The target is a DUF1330 domain-containing protein from the Bacteroidota/Chlorobiota group.

Target sequence: MKNYIITQFIFLNEGKEEDFLQYEEAVLPLLKNHNGLLRWRIRPDKENIIHPAGDEQPFEIHIVYFDSKDDFLAYKNDPERLKHTGLAESAVKKIILIESEGTNRNEK

Starting antibody Fv, with its heavy chain (HC) and light chain (LC) each numbered sequentially: VH: QVQLQQSGGGSVKPGGSLKLSCSASGFSVKNAYVSWVRQTPEKRLEWVASMIGLIVILYPDTVKGRFTISRDTVKNIVYLQMSSLRSEDTAMYYCVRNGDPHSYWGQGTTVTVSS VL: DVLLTQTPLSLPVSLGEQASISCRSSQSLLDFYGFTELEWYLQKPGQSPKLLIYKVSNRGSGVPDRFSGSGSGTDFTLKISRVEAEDLGIYYCFQSRATPWTFGGGTKLEIK

Co-folded model of the target and the binder:
């Protein structure tokens, strides 16, 4: 049962979309090495954001499930992911991150 | 209850080796976040190794190549193999089960490196 | 390397008084995910260090609410609202933002 959920709203510096996609291509495949699952990766259109907070729009929204918080911390600190940190820091304006713990609910 | 019971310290001459053990109960070491932290005689704390999740292992440059963190998932023990020991490695060594809101520390094991 | 500078090095206080300990980082501790990776530990005489505060301001398990942390970026503060005898020891800040992970030099809290 996945017990640790990371939700990210990712905002990019103007013109940095291709750099960020390159970063994602390198690091998202690493999730499986850390019991991670990219459950949703959403690229919203501006027309489909109904109640935006001012003039900033996320480029992507990610919802990632991990078996545990330790697995997320391993992914975060994986040297293979960290090799690409410079590209991400150049492309990303900010991230809003929500961490959640799931319960072992087996109701259907 | 999470508990960490340490053993394996002692005195050794420069260039020598020691292997520290940290026996864990209350959690599995298989993919846990476990660290070694040492405290010098001057009471400074220094991080020396971490094992995070299934595959991530990290060291500072000061010990990289000389120290190796490892684990035995059957016995549920984390180890620190220390080699090419120097006088500046003299410290109290702690194993640590990292994880907010808890951080569990072993009782400490003294390593003394002197001629 | 990230240098954490703690002040003061020694802090004598009377029981019941407020104590305040500063930790300054040589670079921002805000990470890519928006966490600020700053912790505080207390080591009482003869004991192992124990977690007081994680991610700047969250109390560790079992930590009394007289302990509070604050700060952002590079400047962080631990406050003890009413010092008790059991608070005696050495306080350390710690960052896990960038390897090598580093501790501050410590602040010894002494009861007058």
């Amino acid at each position: 049962m996945k017990n640790y959920i990371i939700t990210q709203f990712i905002f990019l510096n103007e013109g940095k979309e291709e750099d960020f996609l390159q970063y994602e291509e390198a690091v998202l495949p690493l999730l499986k090495n850390h019991n991670g699952l990219l459950r949703w990766r959403i690229r919203p259109d501006k027309e489909n954001i109904i109640h935006p907070a001012g003039d900033e729009q996320p480029f992507e929204i990610h919802i990632v499930y991990f078996d545990s918080k330790d697995d997320f911390l391993a992914y975060k600190n994986d040297p293979e992911r960290l090799k690409h940190t410079g590209l991400a820091e150049s492309a990303v304006k900010k991230i809003i991150l929500i961490e959640s713990e799931g319960t072992n609910r087996n109701e259907k | 209850q999470v508990q960490l019971q340490q053993s394996g310290g002692g005195s050794v001459k420069p260039g020598g080796s020691l292997k520290l053990s940290c026996s864990a109960s209350g959690f599995s070491v298989k993919n846990a976040y476990v660290s070694w932290v040492r405290q010098t005689p001057e009471k400074r704390l220094e991080w020396v190794a971490s094992m995070i999740g299934l595959i991530v292992i990290l060291y500072p440059d000061t010990v990289k190549g000389r120290f190796t963190i490892s684990r035995d998932t059957v016995k549920n023990i984390v180890y620190l193999q220390m080699s090419s020991l120097r006088s500046e490695d003299t410290a109290m060594y702690y194993c640590v089960r990292n994880g907010d809101p808890h951080s569990y520390w072993g009782q400490g094991t003294t390593v003394t490196v002197s001629s | 390397d990230v240098l954490l500078t703690q002040t003061p090095l020694s802090l004598p206080v009377s029981l019941g008084e407020q104590a305040s300990i500063s930790c300054r980082s040589s670079q921002s501790l805000l990470d890519f995910y928006g966490f600020t990776e700053l912790e505080w530990y207390l080591q009482k005489p003869g004991q192992s260090p124990k977690l007081l505060i994680y991610k700047v301001s969250n109390r560790g398990s079992g930590v009394p609410d007289r302990f509070s942390g604050s700060g952002s970026g590079t400047d962080f503060t631990l406050k003890i609202s009413r010092v008790e005898a059991e608070d005696l020891g050495i306080y350390y800040c710690f960052q896990s933002r960038a390897t090598p992970w580093t501790f501050g030099g410590g602040t010894k809290l002494e009861i007058k």

All structures and outcomes here come from computation, and none has been measured.

Trial 1 combines LC F32Y in CDR-L1 with LC R97K in CDR-L3. The phenylalanine rests on a hydrophobic patch of target A88, V92 and I95, and the arginine forms a salt bridge with target E89. Computed binding goes up, and this variant becomes the current lead. LC Y32 keeps the patch and also reaches target Y23, while LC K97 only grazes E89 and LC Y33 loses its packing against target R81. The added aromatic contact may outweigh those losses, but neither mutation is tested alone.

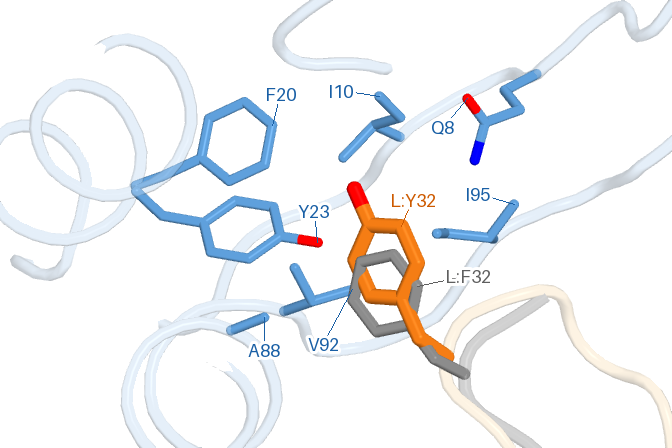
LC F32Y near target Y23, A88, V92 and I95, with the old side chain gray, the new one orange and target residues blue. The close-ups each come from a single predicted structure, whose polar contacts are dashed; the text follows the consensus of the predictions, so the two can differ.

Trial 2 makes LC Y32M, replacing the ring that touches target Y23, A88, V92 and I95. Predicted binding is weaker, so the tyrosine stays. Methionine holds on to Y23 and A88 but lets go of V92 and I95, suggesting that a slim, flexible chain covers this patch less well than a ring.

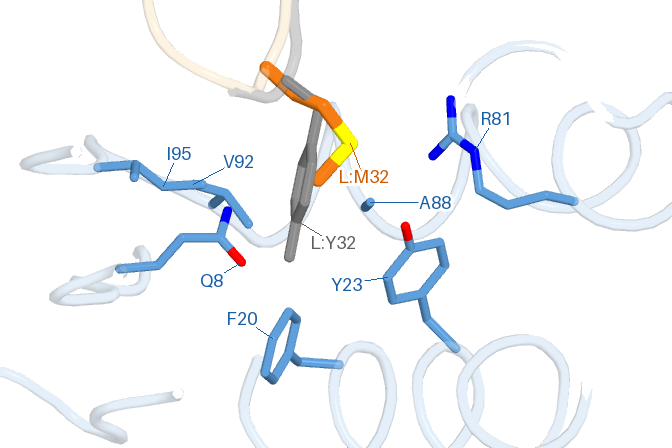
LC Y32M with target Y23, A88, V92 and I95.

In trial 3, LC F35L changes a CDR-L1 residue lying against target F72, L97 and E99. The mutation is predicted to be very harmful and is dropped. The variant cannot be placed reliably on the target, so its contacts are unknown. Leucine is still hydrophobic, but it may lack the reach and flat face needed beside F72.

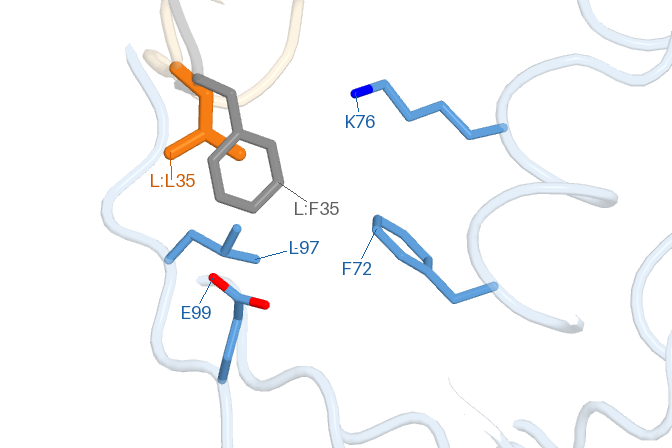
LC F35L, overlaid on the earlier design's pose, with target F72, L97 and E99.

Trial 4 tests HC A32N in CDR-H1, where alanine just brushes target D70. Computed binding falls sharply, and the alanine is kept. No dependable binding arrangement emerges, so contacts cannot explain the loss. One possibility is that a polar amide fits poorly here and disturbs the loop.

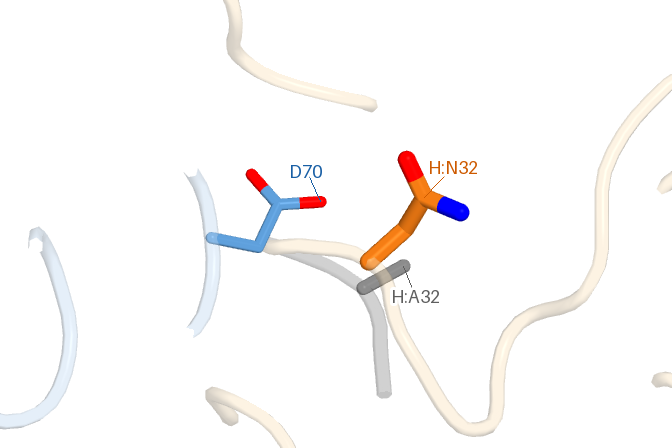
HC A32N beside target D70, overlaid on the earlier design's pose.

Trial 5 pairs LC D31R with LC F35D, both in CDR-L1. The original aspartate makes a salt bridge with target K76, and the phenylalanine covers target F72, L97 and E99. Predicted binding is much weaker, and neither is adopted. Each new residue faces its own charge: LC R31 near K76, and LC D35 near E99. Neighbouring contacts shift too, with LC Y33 losing target Q8 and F72. Repulsion and lost aromatic packing probably both contribute.

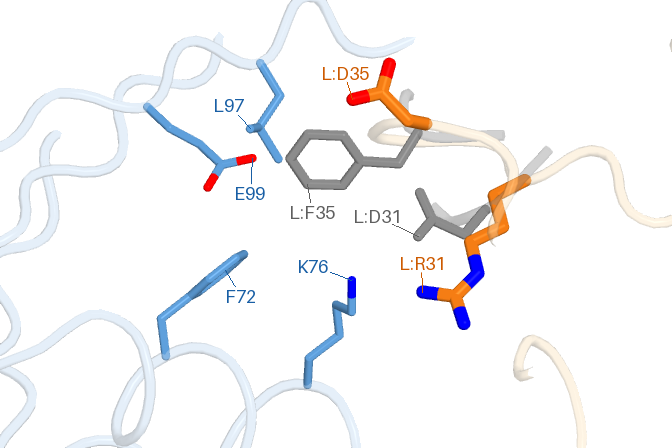
LC F35D and LC D31R with target F72, K76, L97 and E99.

Trial 6 brings together HC L58I in CDR-H2 and LC Y33Q in CDR-L1. The leucine touches target P79, while the tyrosine nestles among target Q8, F72, K76 and L97. The pair is expected to hurt badly, and the current lead stands. Both replacements make only glancing contact. LC Y32 gains hydrogen bonds to target Y23 and R81, but these apparently cannot make up for the lost packing.

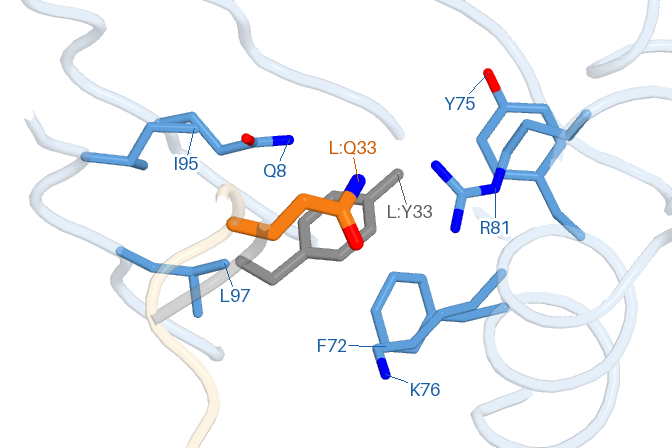
LC Y33Q among target Q8, F72, K76, R81 and L97.

Trial 7 introduces HC Y33R in CDR-H1 and HC G53L in CDR-H2. The tyrosine leans on target L73, and the glycine lies at the edge of target D70 and A74. Computed binding goes down steeply, so both are discarded. The modelled complex is too uncertain to read. Arginine may be a poor partner for hydrophobic L73, or leucine may crowd a space that suits glycine.

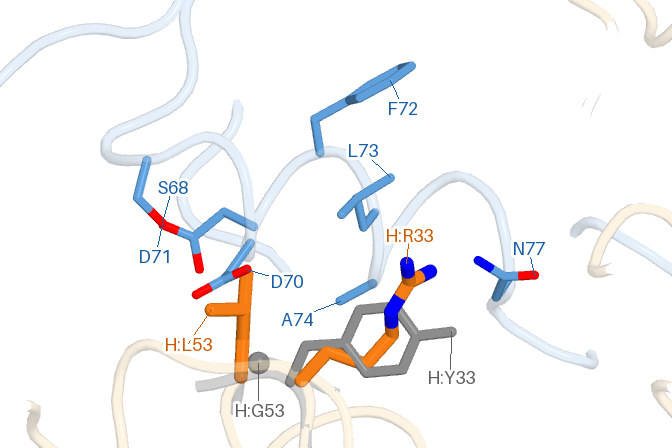
HC G53L and HC Y33R, overlaid on the earlier design's pose, with target D70, L73 and A74.

In trial 8, HC R97Y replaces the CDR-H3 arginine that forms a salt bridge with target D70. Predicted binding is far weaker, and the arginine remains. The variant has no trustworthy placement, but a neutral tyrosine cannot balance the charge of D70, which is a plausible cause.

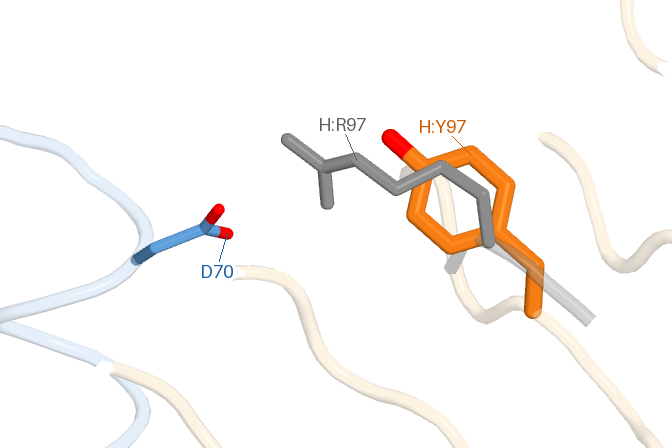
HC R97Y beside target D70.

Trial 9 makes HC D100V in the same loop, where aspartate pairs with target K69. This is predicted to be very harmful and is not kept. Again the binding geometry is unresolved. Valine cannot form the salt bridge, which may matter all the more because positively charged LC K55 also sits near K69 in the starting design.

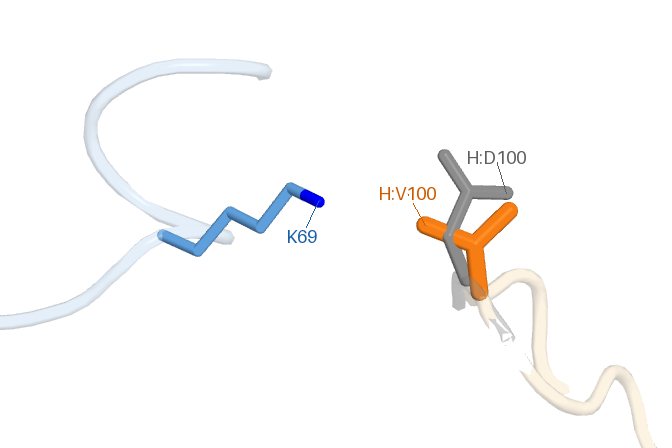
HC D100V beside target K69, overlaid on the earlier design's pose.

Trial 10 tests HC V56T in CDR-H2, where valine contacts target A74 and D78. The mutation is expected to help, and it joins the current lead. Threonine packs against target A74 and N77 and makes a hydrogen bond to the A74 backbone. Elsewhere, LC D31 adds packing against target K76, and LC Y33 regains target R81. Threonine has nearly the shape of valine, so the likely benefit is a well-placed hydroxyl at little cost in fit.

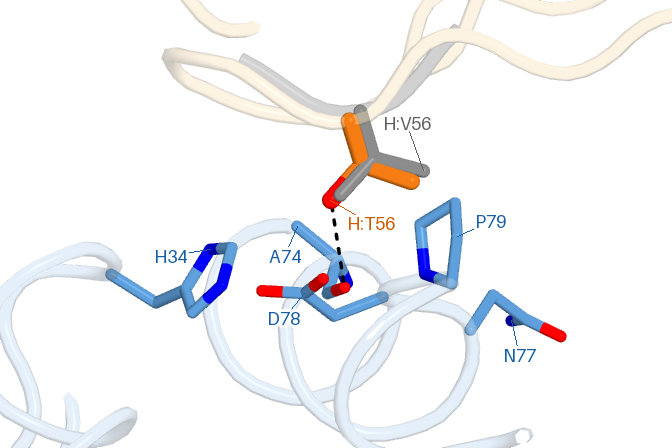
HC V56T with target A74, N77 and D78.

Trial 11, HC A32P, returns to the alanine that lightly touches target D70. Computed binding is essentially unchanged, and the current lead keeps alanine. Proline also only skims D70, while neighbouring HC N31 gains a hydrogen bond to target D71. The position seems to accept a compact nonpolar residue more readily than asparagine.

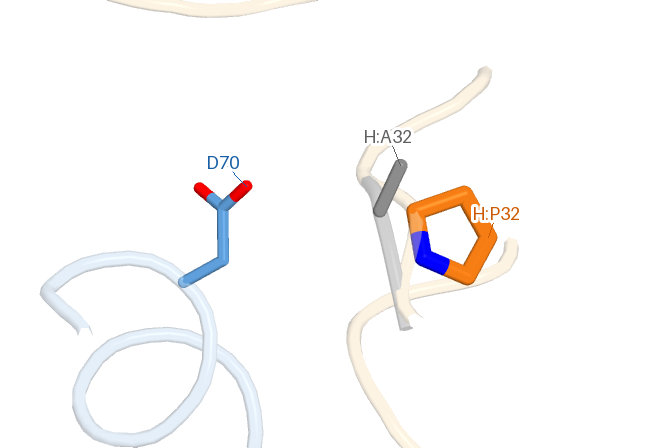
HC A32P beside target D70.

In trial 12, HC I55R alters a CDR-H2 residue resting against target N33 and H34. Predicted binding is stronger, and the arginine is carried forward. It touches the same residues, so its own contacts do not explain the gain. Elsewhere, HC Y33 gains a backbone hydrogen bond to target D70, and LC K97 forms a salt bridge with target E89. Arginine may suit these polar surroundings and let the whole interface settle a little differently.

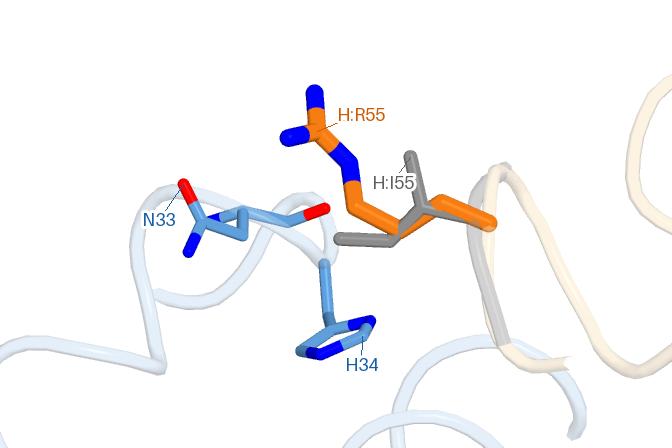
HC I55R with target N33 and H34.

Trial 13 combines HC Y33L with LC E37Y in CDR-L1. The tyrosine has that backbone bond to target D70 and lies on target L73, while the glutamate forms a salt bridge with target K76. Computed binding drops a long way, leaving the current lead in place. HC L33 scarcely reaches either partner, and LC Y37 touches K76 without pairing with its charge. LC W101 also loses target N77, and the LC K97 salt bridge opens, although LC K55 gains one to target E99. Either mutation could be responsible.

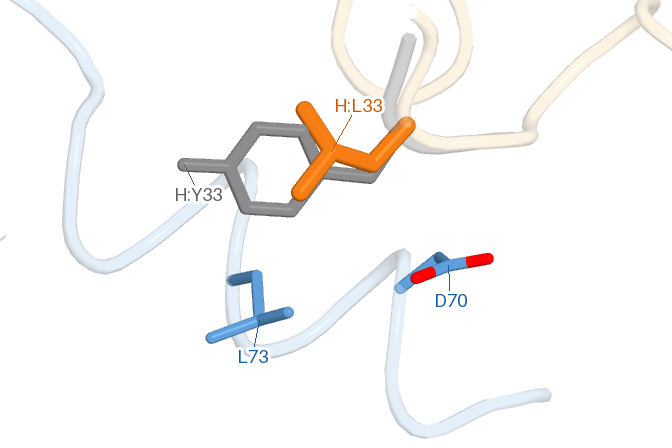
HC Y33L with target D70 and L73.

Trial 14 couples HC R55E with LC Y33Q. The arginine contacts target N33 and H34, and the tyrosine now spans target I6, Q8, F72, K76, R81 and L97. Together they are expected to hurt greatly, and neither is retained. HC E55 keeps H34 but brings negative charge close to target D78, while LC Q33 makes only faint contacts. Repulsion may contribute, though the similar loss in trial 6 casts suspicion on the shared mutation, LC Y33Q.

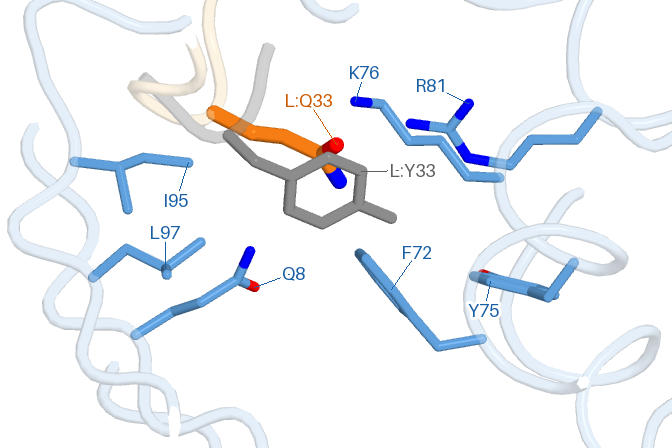
LC Y33Q with target Q8, F72, K76, R81 and L97.

Trial 15 makes HC L54I in CDR-H2, where leucine sits on the fringe of target N33, N35 and D71. The swap is predicted to be harmless but no improvement, so leucine stays. Isoleucine makes the same marginal contacts, probably too loose for its different branching to matter.

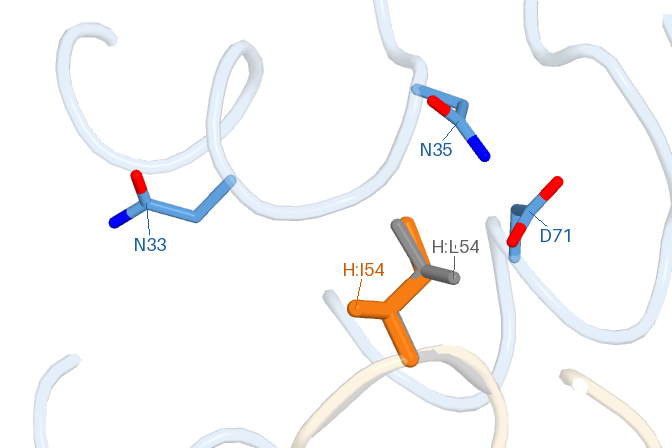
HC L54I near target N33, N35 and D71.

The best design overall carries LC F32Y, LC R97K, HC V56T and HC I55R. Its predicted binding is much stronger than that of the starting antibody, and its interface is modelled with confidence.

Final sequence: VH: QVQLQQSGGGSVKPGGSLKLSCSASGFSVKNAYVSWVRQTPEKRLEWVASMIGLRTILYPDTVKGRFTISRDTVKNIVYLQMSSLRSEDTAMYYCVRNGDPHSYWGQGTTVTVSS VL: DVLLTQTPLSLPVSLGEQASISCRSSQSLLDYYGFTELEWYLQKPGQSPKLLIYKVSNRGSGVPDRFSGSGSGTDFTLKISRVEAEDLGIYYCFQSKATPWTFGGGTKLEIK

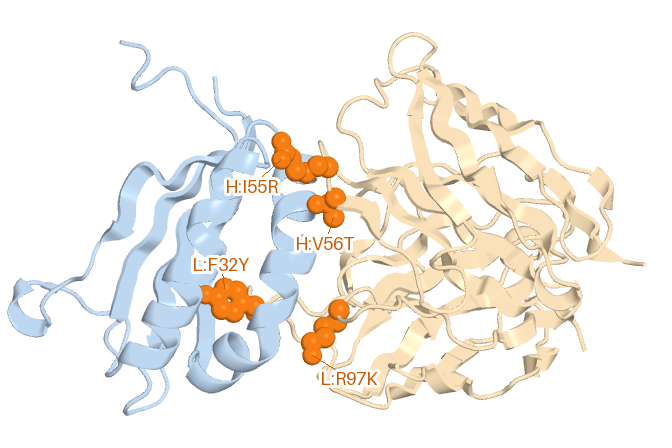
The whole final complex, with the target pale blue, the binder pale orange and side chains that differ from the start as orange spheres.

Against this target, the predictions favor an aromatic CDR-L1: LC Y32 on target Y23, A88, V92 and I95, LC Y33 among target Q8, F72, K76 and L97, and LC F35 beside target F72 and L97. They also favor complementary charges, with acidic LC D31 and LC E37 at target K76, acidic HC D100 at target K69, and basic HC R97 at target D70. Along target L73 to P79, the preferred design keeps packing from HC Y33, HC I52, HC L58 and LC W101, and adds a small hydrogen bond donor at HC 56. Nearby, arginine is favored over isoleucine at HC 55.

The predictions argue against replacing the interface rings with nonaromatic side chains, neutralizing the CDR-H3 salt bridges, or introducing like charges near target K76, E99 or D78, although some of this evidence comes from paired mutations. Light contact is also no guarantee that a position is free to change: HC 54 tolerates isoleucine and HC 32 tolerates proline, yet asparagine at HC 32 is predicted to be very harmful.